Editing a minibinder against a bacterial TonB C-terminal domain

The starting design was a 65-residue minibinder that laid two helices against its target, a bacterial TonB C-terminal domain-containing protein. All structures and binding outcomes here were predicted by computation, and none was measured experimentally.

Target sequence: MREHFTYIRDRIMNNISYPQTARKMGWSGKVTISFVICENGDAEDIKIIQSSGFGILDRSAVETVKKVLPFPEPPLRAEIVIPVVYRLN

Starting binder sequence: QSPVEDEGGPEIERLWRLIDELYREGKRKAFEAAMKALNEIMRAEIEGKETFTVEEVERYVREQQ

Predicted structure:
Amino acid sequence: MREHFTYIRDRIMNNISYPQTARKMGWSGKVTISFVICENGDAEDIKIIQSSGFGILDRSAVETVKKVLPFPEPPLRAEIVIPVVYRLN
Amino acid sequence: QSPVEDEGGPEIERLWRLIDELYREGKRKAFEAAMKALNEIMRAEIEGKETFTVEEVERYVREQQ
């Protein structure tokens, strides 16, 4: 059953692990990342195009993308730009 | 940082729903067009630049079907 291509966003957001140090310090923000989803569902060229301002959150976002591979296979290679939000309040 | 309504608002969600529909229907050309347009909108917002509206994208993509 083919679910949804938008599932990509849910997979990333549901698998975010809020770094404990960032949580303790009250750090929050939005990391905007880009990557290419290959036809086989792998991700390539994972980049941070807008930092949250905190490297630990930025790195957590990148690692989350890697953790949830493979993605739904697109009909063509597709670049995706997606915000990952770390929010405590 | 910005309130929730700055990102992923109703307009962006409409475009994602269109992309999901195109994906499910296997419409490669329209899917590619919609993905490129969404990425342009997202990048333009980061840069504070103007770009096409979601309505314009929806119209263009429908024409690619």

From the binder's first helix, Trp16, Ile19 and Tyr23 gathered around target Phe5, joined by Phe31 and Met35 from the second. Binder Asp20 hydrogen-bonded to target His4 and the backbone of Phe5 and Thr6, while binder Glu13 paired with target Arg9. Farther along the second helix, binder Asn39, Met42, Arg43 and Ile46 lay against the target's strands, around Ile49, Glu79 and Val81.

Round 1 made the edit Glu7Gln, in a loop before the binder's first helix, and the variant was predicted to bind better. The glutamate had no lasting contact, whereas the glutamine rested against target Arg9 and Pro83 and hydrogen-bonded to the Pro83 backbone. An amide can donate a hydrogen bond where a carboxylate cannot, which probably helped. This became the best design so far.

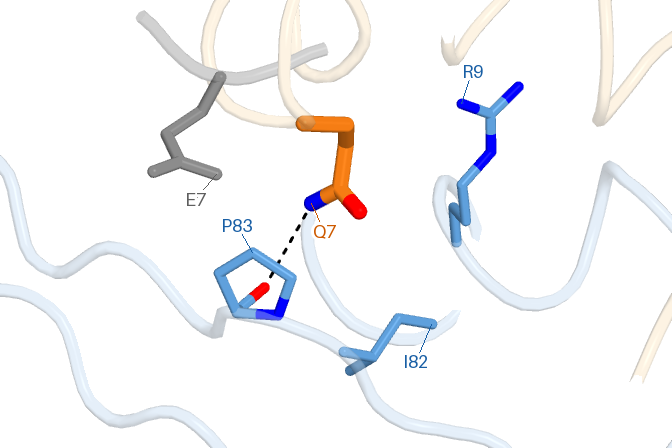
Glu7Gln beside target Arg9, Ile82 and Pro83, with the old side chain gray, the new one orange and target residues blue. Dashes in these pictures mark polar contacts in a single prediction; some don't hold up in repeat predictions, and the text doesn't count them.

Round 2 tried Gln7Trp + Ile19Tyr + Asp20Leu + Phe31Gln, which was expected to be a far weaker binder and was discarded. No reliable bound arrangement emerged, so new contacts could not be read. The replaced side chains had supplied hydrogen bonds to the target's backbone and part of the nonpolar cover over target Phe5.

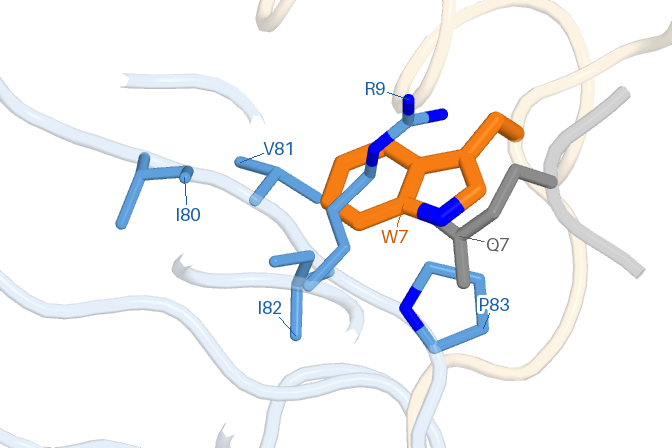
Gln7Trp with target Arg9 and Ile80 through Pro83.

In round 3, Glu32Pro + Met35Leu + Asn39Glu + Arg43Ala was predicted to bind far worse and was dropped. It could not be placed on the target with confidence. Proline may have disturbed the second helix, while target Glu79 stood to lose its salt bridge to binder Arg43 and gain a like-charged neighbor at binder position 39.

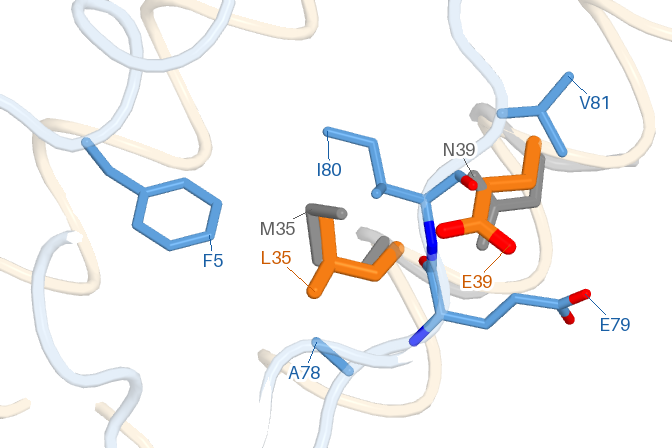
Asn39Glu and Met35Leu with target Phe5 and Ala78 through Val81.

Round 4 introduced Asp6Phe + Glu32Leu + Met35Leu, giving an expected stronger binder that was carried forward. In the binder's N-terminal strand, Asp6 had touched target Val85 and Arg87; Phe6 instead lay against target Arg9, Met13, Ile82 and Pro83, a largely nonpolar patch suited to a ring. The new leucines kept contact with target Leu76 and Phe5, respectively. The pose shifted, and binder Gln7 traded its side-chain bond to target Pro83 for a backbone one, while binder Pro3 and Val4 joined the interface. No edit could be credited alone.

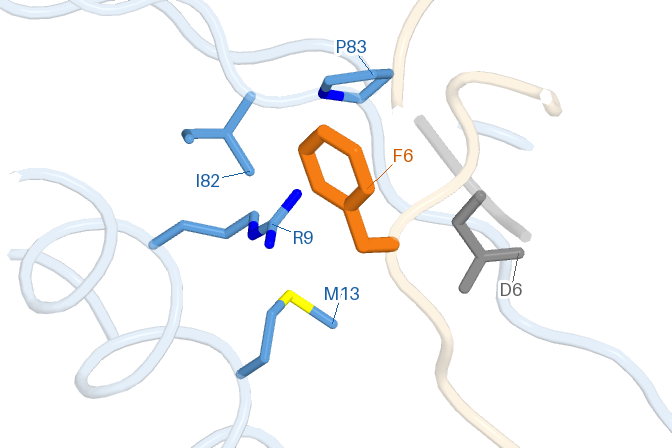
Asp6Phe with target Arg9, Met13, Ile82 and Pro83.

With Pro3Phe + Phe6Pro + Gln7Phe + Leu35Phe, the round 5 variant was predicted to bind far worse and was set aside. Binder Pro6 retained only target Met13 from the patch the ring had covered. The new phenylalanines all found contacts, but binder Trp16 lost target Phe5 and binder Asp20 lost its hydrogen bond to target His4. Added bulk apparently did not make up for these losses.

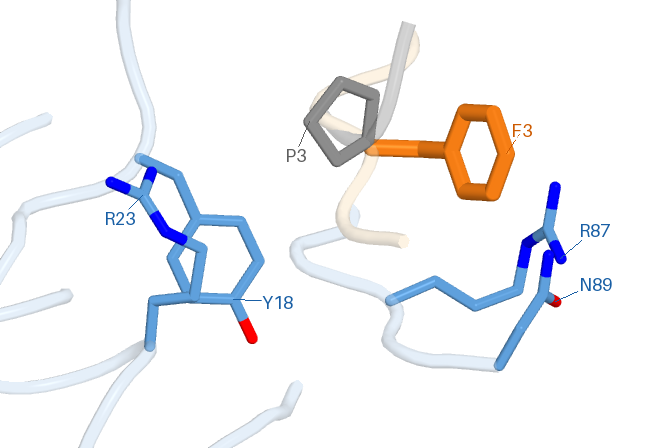
Pro3Phe with target Tyr18, Arg23, Arg87 and Asn89.

Round 6 tested Tyr23Leu + Met42Ile, an expected weaker binder that was not kept. Binder Tyr23 had spanned target Arg2 through Phe5 and Pro75, hydrogen-bonding to the Arg2 backbone; leucine, shorter and without a hydroxyl, reached only Pro75. Binder Ile42 kept target Val81 but lost Pro83. Either loss could have mattered.

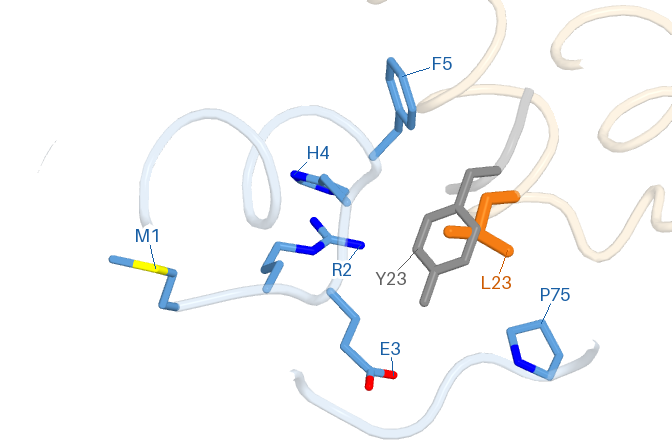
Tyr23Leu with target Met1 through Phe5 and Pro75.

Asp20Phe, in round 7, was predicted to bind far worse, so the aspartate stayed. It had hydrogen-bonded to target His4 and the Phe5 backbone, whereas the ring merely leaned on Phe5. Binder Trp16, Ile19 and Tyr23 also lost contacts. A carboxylate suits the exposed backbone amides at the start of a target helix, and losing that cap probably unsettled the surrounding interface.

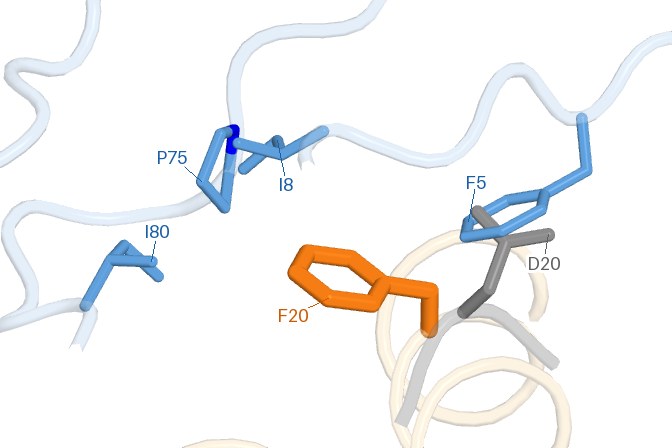
Asp20Phe with target Phe5, Ile8, Pro75 and Ile80.

Round 8 combined Glu13Gln + Leu32Phe + Leu35Phe + Arg43Tyr; the result was expected to be a much weaker binder and was rejected. Salt bridges to target Arg9 and Glu79 disappeared, although binder Tyr43 hydrogen-bonded to the latter. Binder Phe32 stayed on target Leu76, and binder Phe35 extended to target Ala78 through Ile80. Lost charge pairing, crowding near target Phe5, or both may have been responsible.

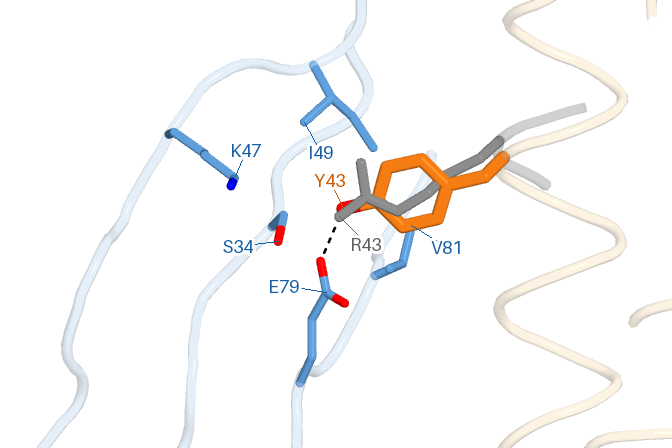
Arg43Tyr with target Ile49, Glu79 and Val81.

Round 9 brought Trp16Gln + Leu35Lys + Asn39His, which was predicted to bind far worse and went no further. No trustworthy pose was found. Binder Trp16 and Leu35 had both covered target Phe5, a job that polar or charged replacements would probably do poorly. Histidine may also have failed to reproduce binder Asn39's bond to the backbone of target Glu79.

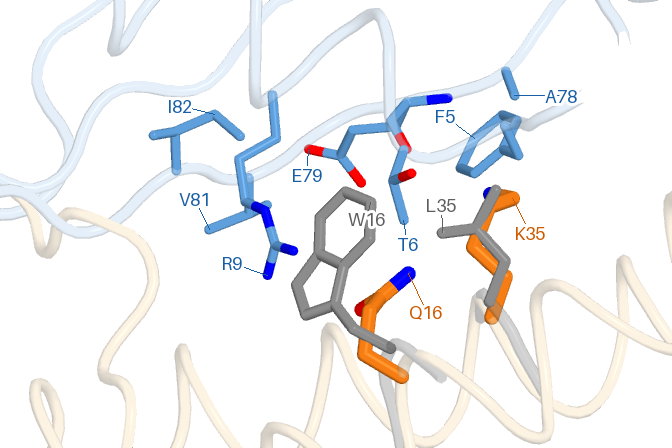
Trp16Gln and Leu35Lys with target Phe5, Thr6, Arg9 and Ile82.

In round 10, Pro3Tyr + Gln7Asp was predicted to bind better and became the best design so far. Binder Asp7 kept the backbone pairing with target Pro83, added a salt bridge to target Lys30 and lay along Val84 and Val85. Binder Tyr3 kept its backbone bond to target Arg87 and hydrogen-bonded to Asn89, while binder Gln1 and Ser2 gained contacts too. Together the edits seemed to fasten both ends of the binder's strand.

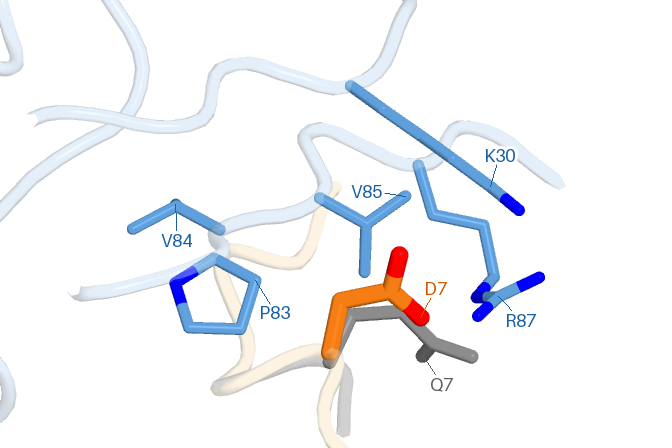
Gln7Asp with target Lys30, Pro83, Val84 and Val85.

Round 11 made Val4Ala + Glu5Trp, and a far weaker binder was expected, so neither edit was retained. Binder Ala4 kept target Ile16 and Tyr86 but lost Ser17 and Tyr18. Binder Trp5 preserved the backbone bond to target Val85, but exchanged a salt bridge with target Arg87 for simple packing. Binder Tyr3 and Asp7 lost contacts as well, suggesting a less snug strand.

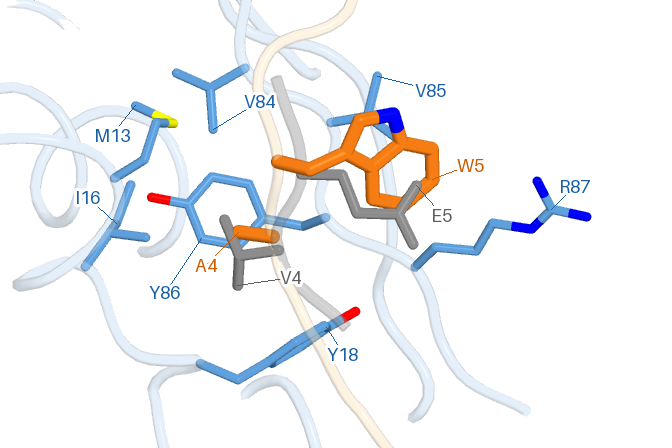
Val4Ala and Glu5Trp with target Ile16, Tyr18 and Val85 through Arg87.

Phe6Trp + Glu13Gln + Ile46Ala, in round 12, was predicted to bind worse and was left behind. The larger ring at binder position 6 no longer touched target Ile82, binder Gln13 lacked the salt bridge to target Arg9, and binder Ala46 lost target Ile49 despite gaining a backbone hydrogen bond to Gln50. Each edit gave something up, so the cause could not be isolated.

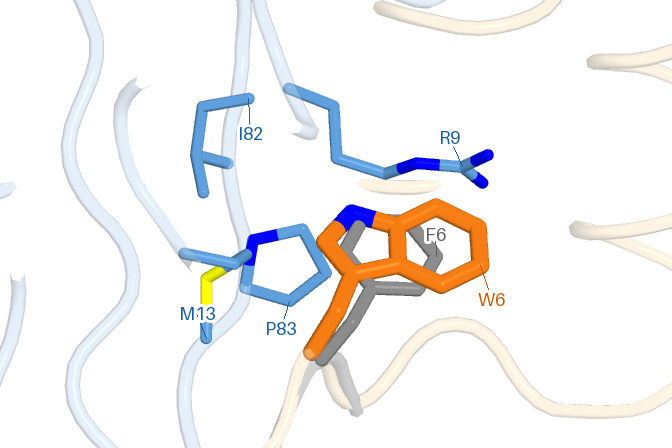
Phe6Trp with target Arg9, Met13, Ile82 and Pro83.

Round 13 tried Ser2Arg + Tyr23His + Arg28His + Leu32Ile, which was expected to be a much weaker binder and was dropped. Binder Arg2 lost serine's hold on target Tyr18 and Arg23, perhaps through charge repulsion. Binder His23 kept target Phe5 and Pro75 but lost Met1, His4 and the bond to the target's Arg2 backbone. Binder His28 moved from target Leu76 to Pro75, while binder Ile32 stayed on target Leu76.

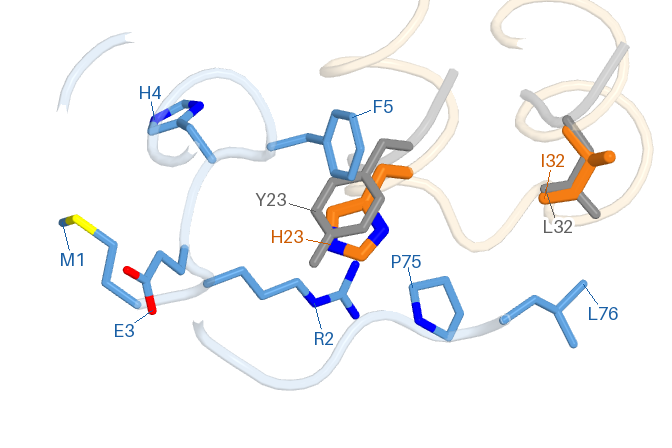
Tyr23His and Leu32Ile with target Met1 through Phe5, Pro75 and Leu76.

For round 14 the edits were Tyr3Gln + Ile46Leu, and the variant was predicted to bind worse, leaving the best design so far unchanged. Binder Gln3 held the backbone bond to target Arg87 but no longer engaged Asn89. Binder Leu46 touched the same target residues as isoleucine. The visible loss was thus at binder position 3, though a poorer leucine fit remained possible.

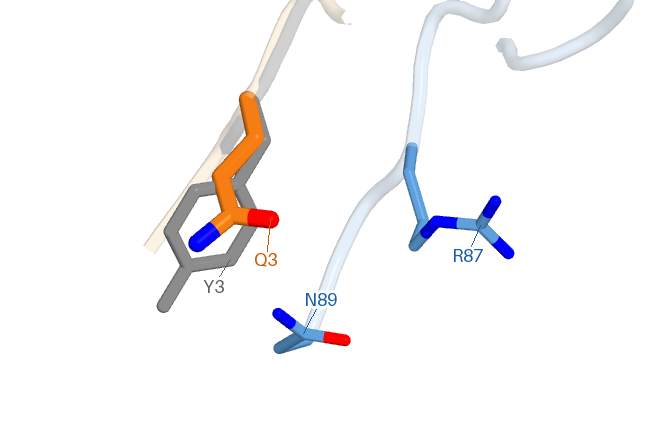
Tyr3Gln with target Arg87 and Asn89.

Round 15 combined Val4Ala + Glu5Arg + Phe6Tyr + Met42Leu, which was expected to be a stronger binder and became the best design so far. Binder Tyr6 and Leu42 kept their predecessors' contacts, Ala4 again gave up target Ser17 and Tyr18, and binder Arg5 lost the salt bridge to target Arg87. Elsewhere, binder Ser2 reached target Leu88, binder Asp20 gained a hydrogen bond to target Thr6, and binder Tyr3 moved from target Asn89 onto Arg87. These mixed changes did not clearly explain the gain. They did suggest that round 11 had suffered more from tryptophan than from alanine or the missing salt bridge.

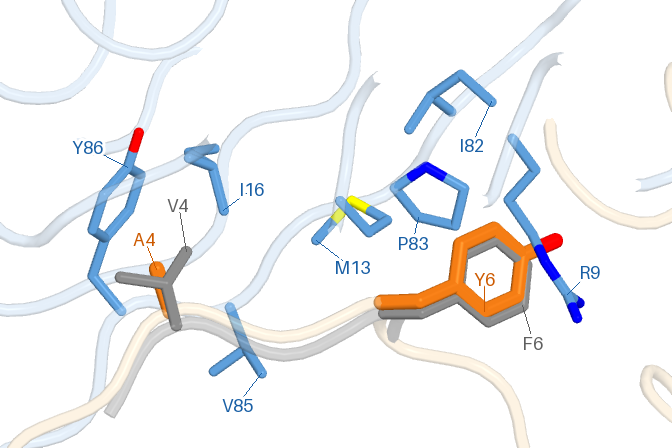
Val4Ala and Phe6Tyr with target Arg9, Met13, Ile16, Ile82, Pro83 and Tyr86.

In round 16, Asp7Glu + Trp16Tyr + Asp20Leu was predicted to bind far worse and was discarded. Binder Glu7 kept the negative charge but not the salt bridge to target Lys30. Binder Tyr16 reached target Arg9 but neither Phe5 nor Thr6, and binder Leu20 touched target Thr6 without any hydrogen bond. That last loss echoed round 7, although all three edits may have contributed.

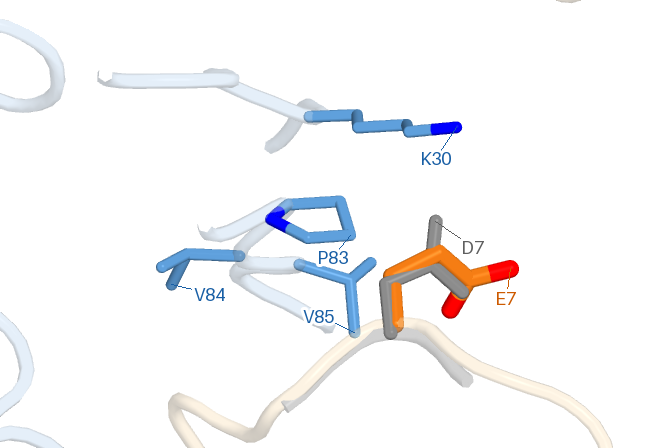
Asp7Glu with target Lys30, Pro83, Val84 and Val85.

Round 17 made Leu42Val, which was predicted to bind about equally well, and leucine was kept. Both side chains rested on target Val81 and Pro83, so this nonpolar spot seemed to tolerate a somewhat smaller partner.

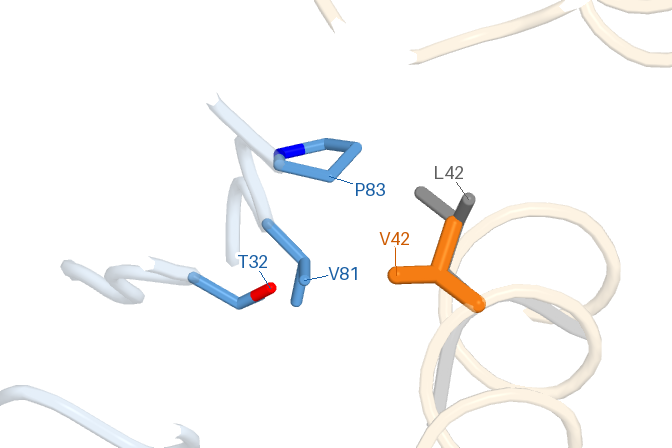
Leu42Val with target Thr32, Val81 and Pro83.

The overall best was the round 15 design, predicted to bind far better than the start. Its net edits were Pro3Tyr + Val4Ala + Glu5Arg + Asp6Tyr + Glu7Asp + Glu32Leu + Met35Leu + Met42Leu.

Final binder sequence: QSYARYDGGPEIERLWRLIDELYREGKRKAFLAALKALNEILRAEIEGKETFTVEEVERYVREQQ

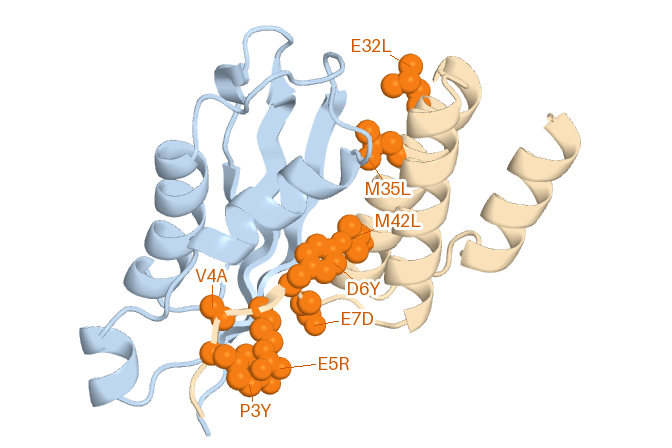
The whole final complex, with the target pale blue, the binder pale orange and side chains that differ from the start as orange spheres.

The predictions favored a binder whose N-terminal segment paired, backbone to backbone, with target Pro83, Val85 and Arg87. Along it, the preferred designs had phenylalanine or tyrosine at position 6 against target Met13 and Ile82, aspartate at 7 beside target Lys30, tyrosine at 3 and a small serine at 2. These preferences were inferred from combined edits.

On the binder's helices, the clearest predicted need was a hydrogen-bonding aspartate at position 20. The favored designs also surrounded target Phe5 with large aromatics at binder positions 16 and 23 and nonpolar side chains at 19, 31 and 35. They kept binder Glu13 and Arg43 opposite target Arg9 and Glu79, binder Asn39 against the target's backbone, and aliphatic side chains at binder positions 42 and 46, with leucine and valine about equal at 42.

The predictions argued most directly against a hydrophobic residue at binder position 20. With less certainty, they disfavored shrinking binder Trp16 or Tyr23, putting phenylalanine or lysine at 35 or tryptophan at 5, and placing proline at 6 or 32.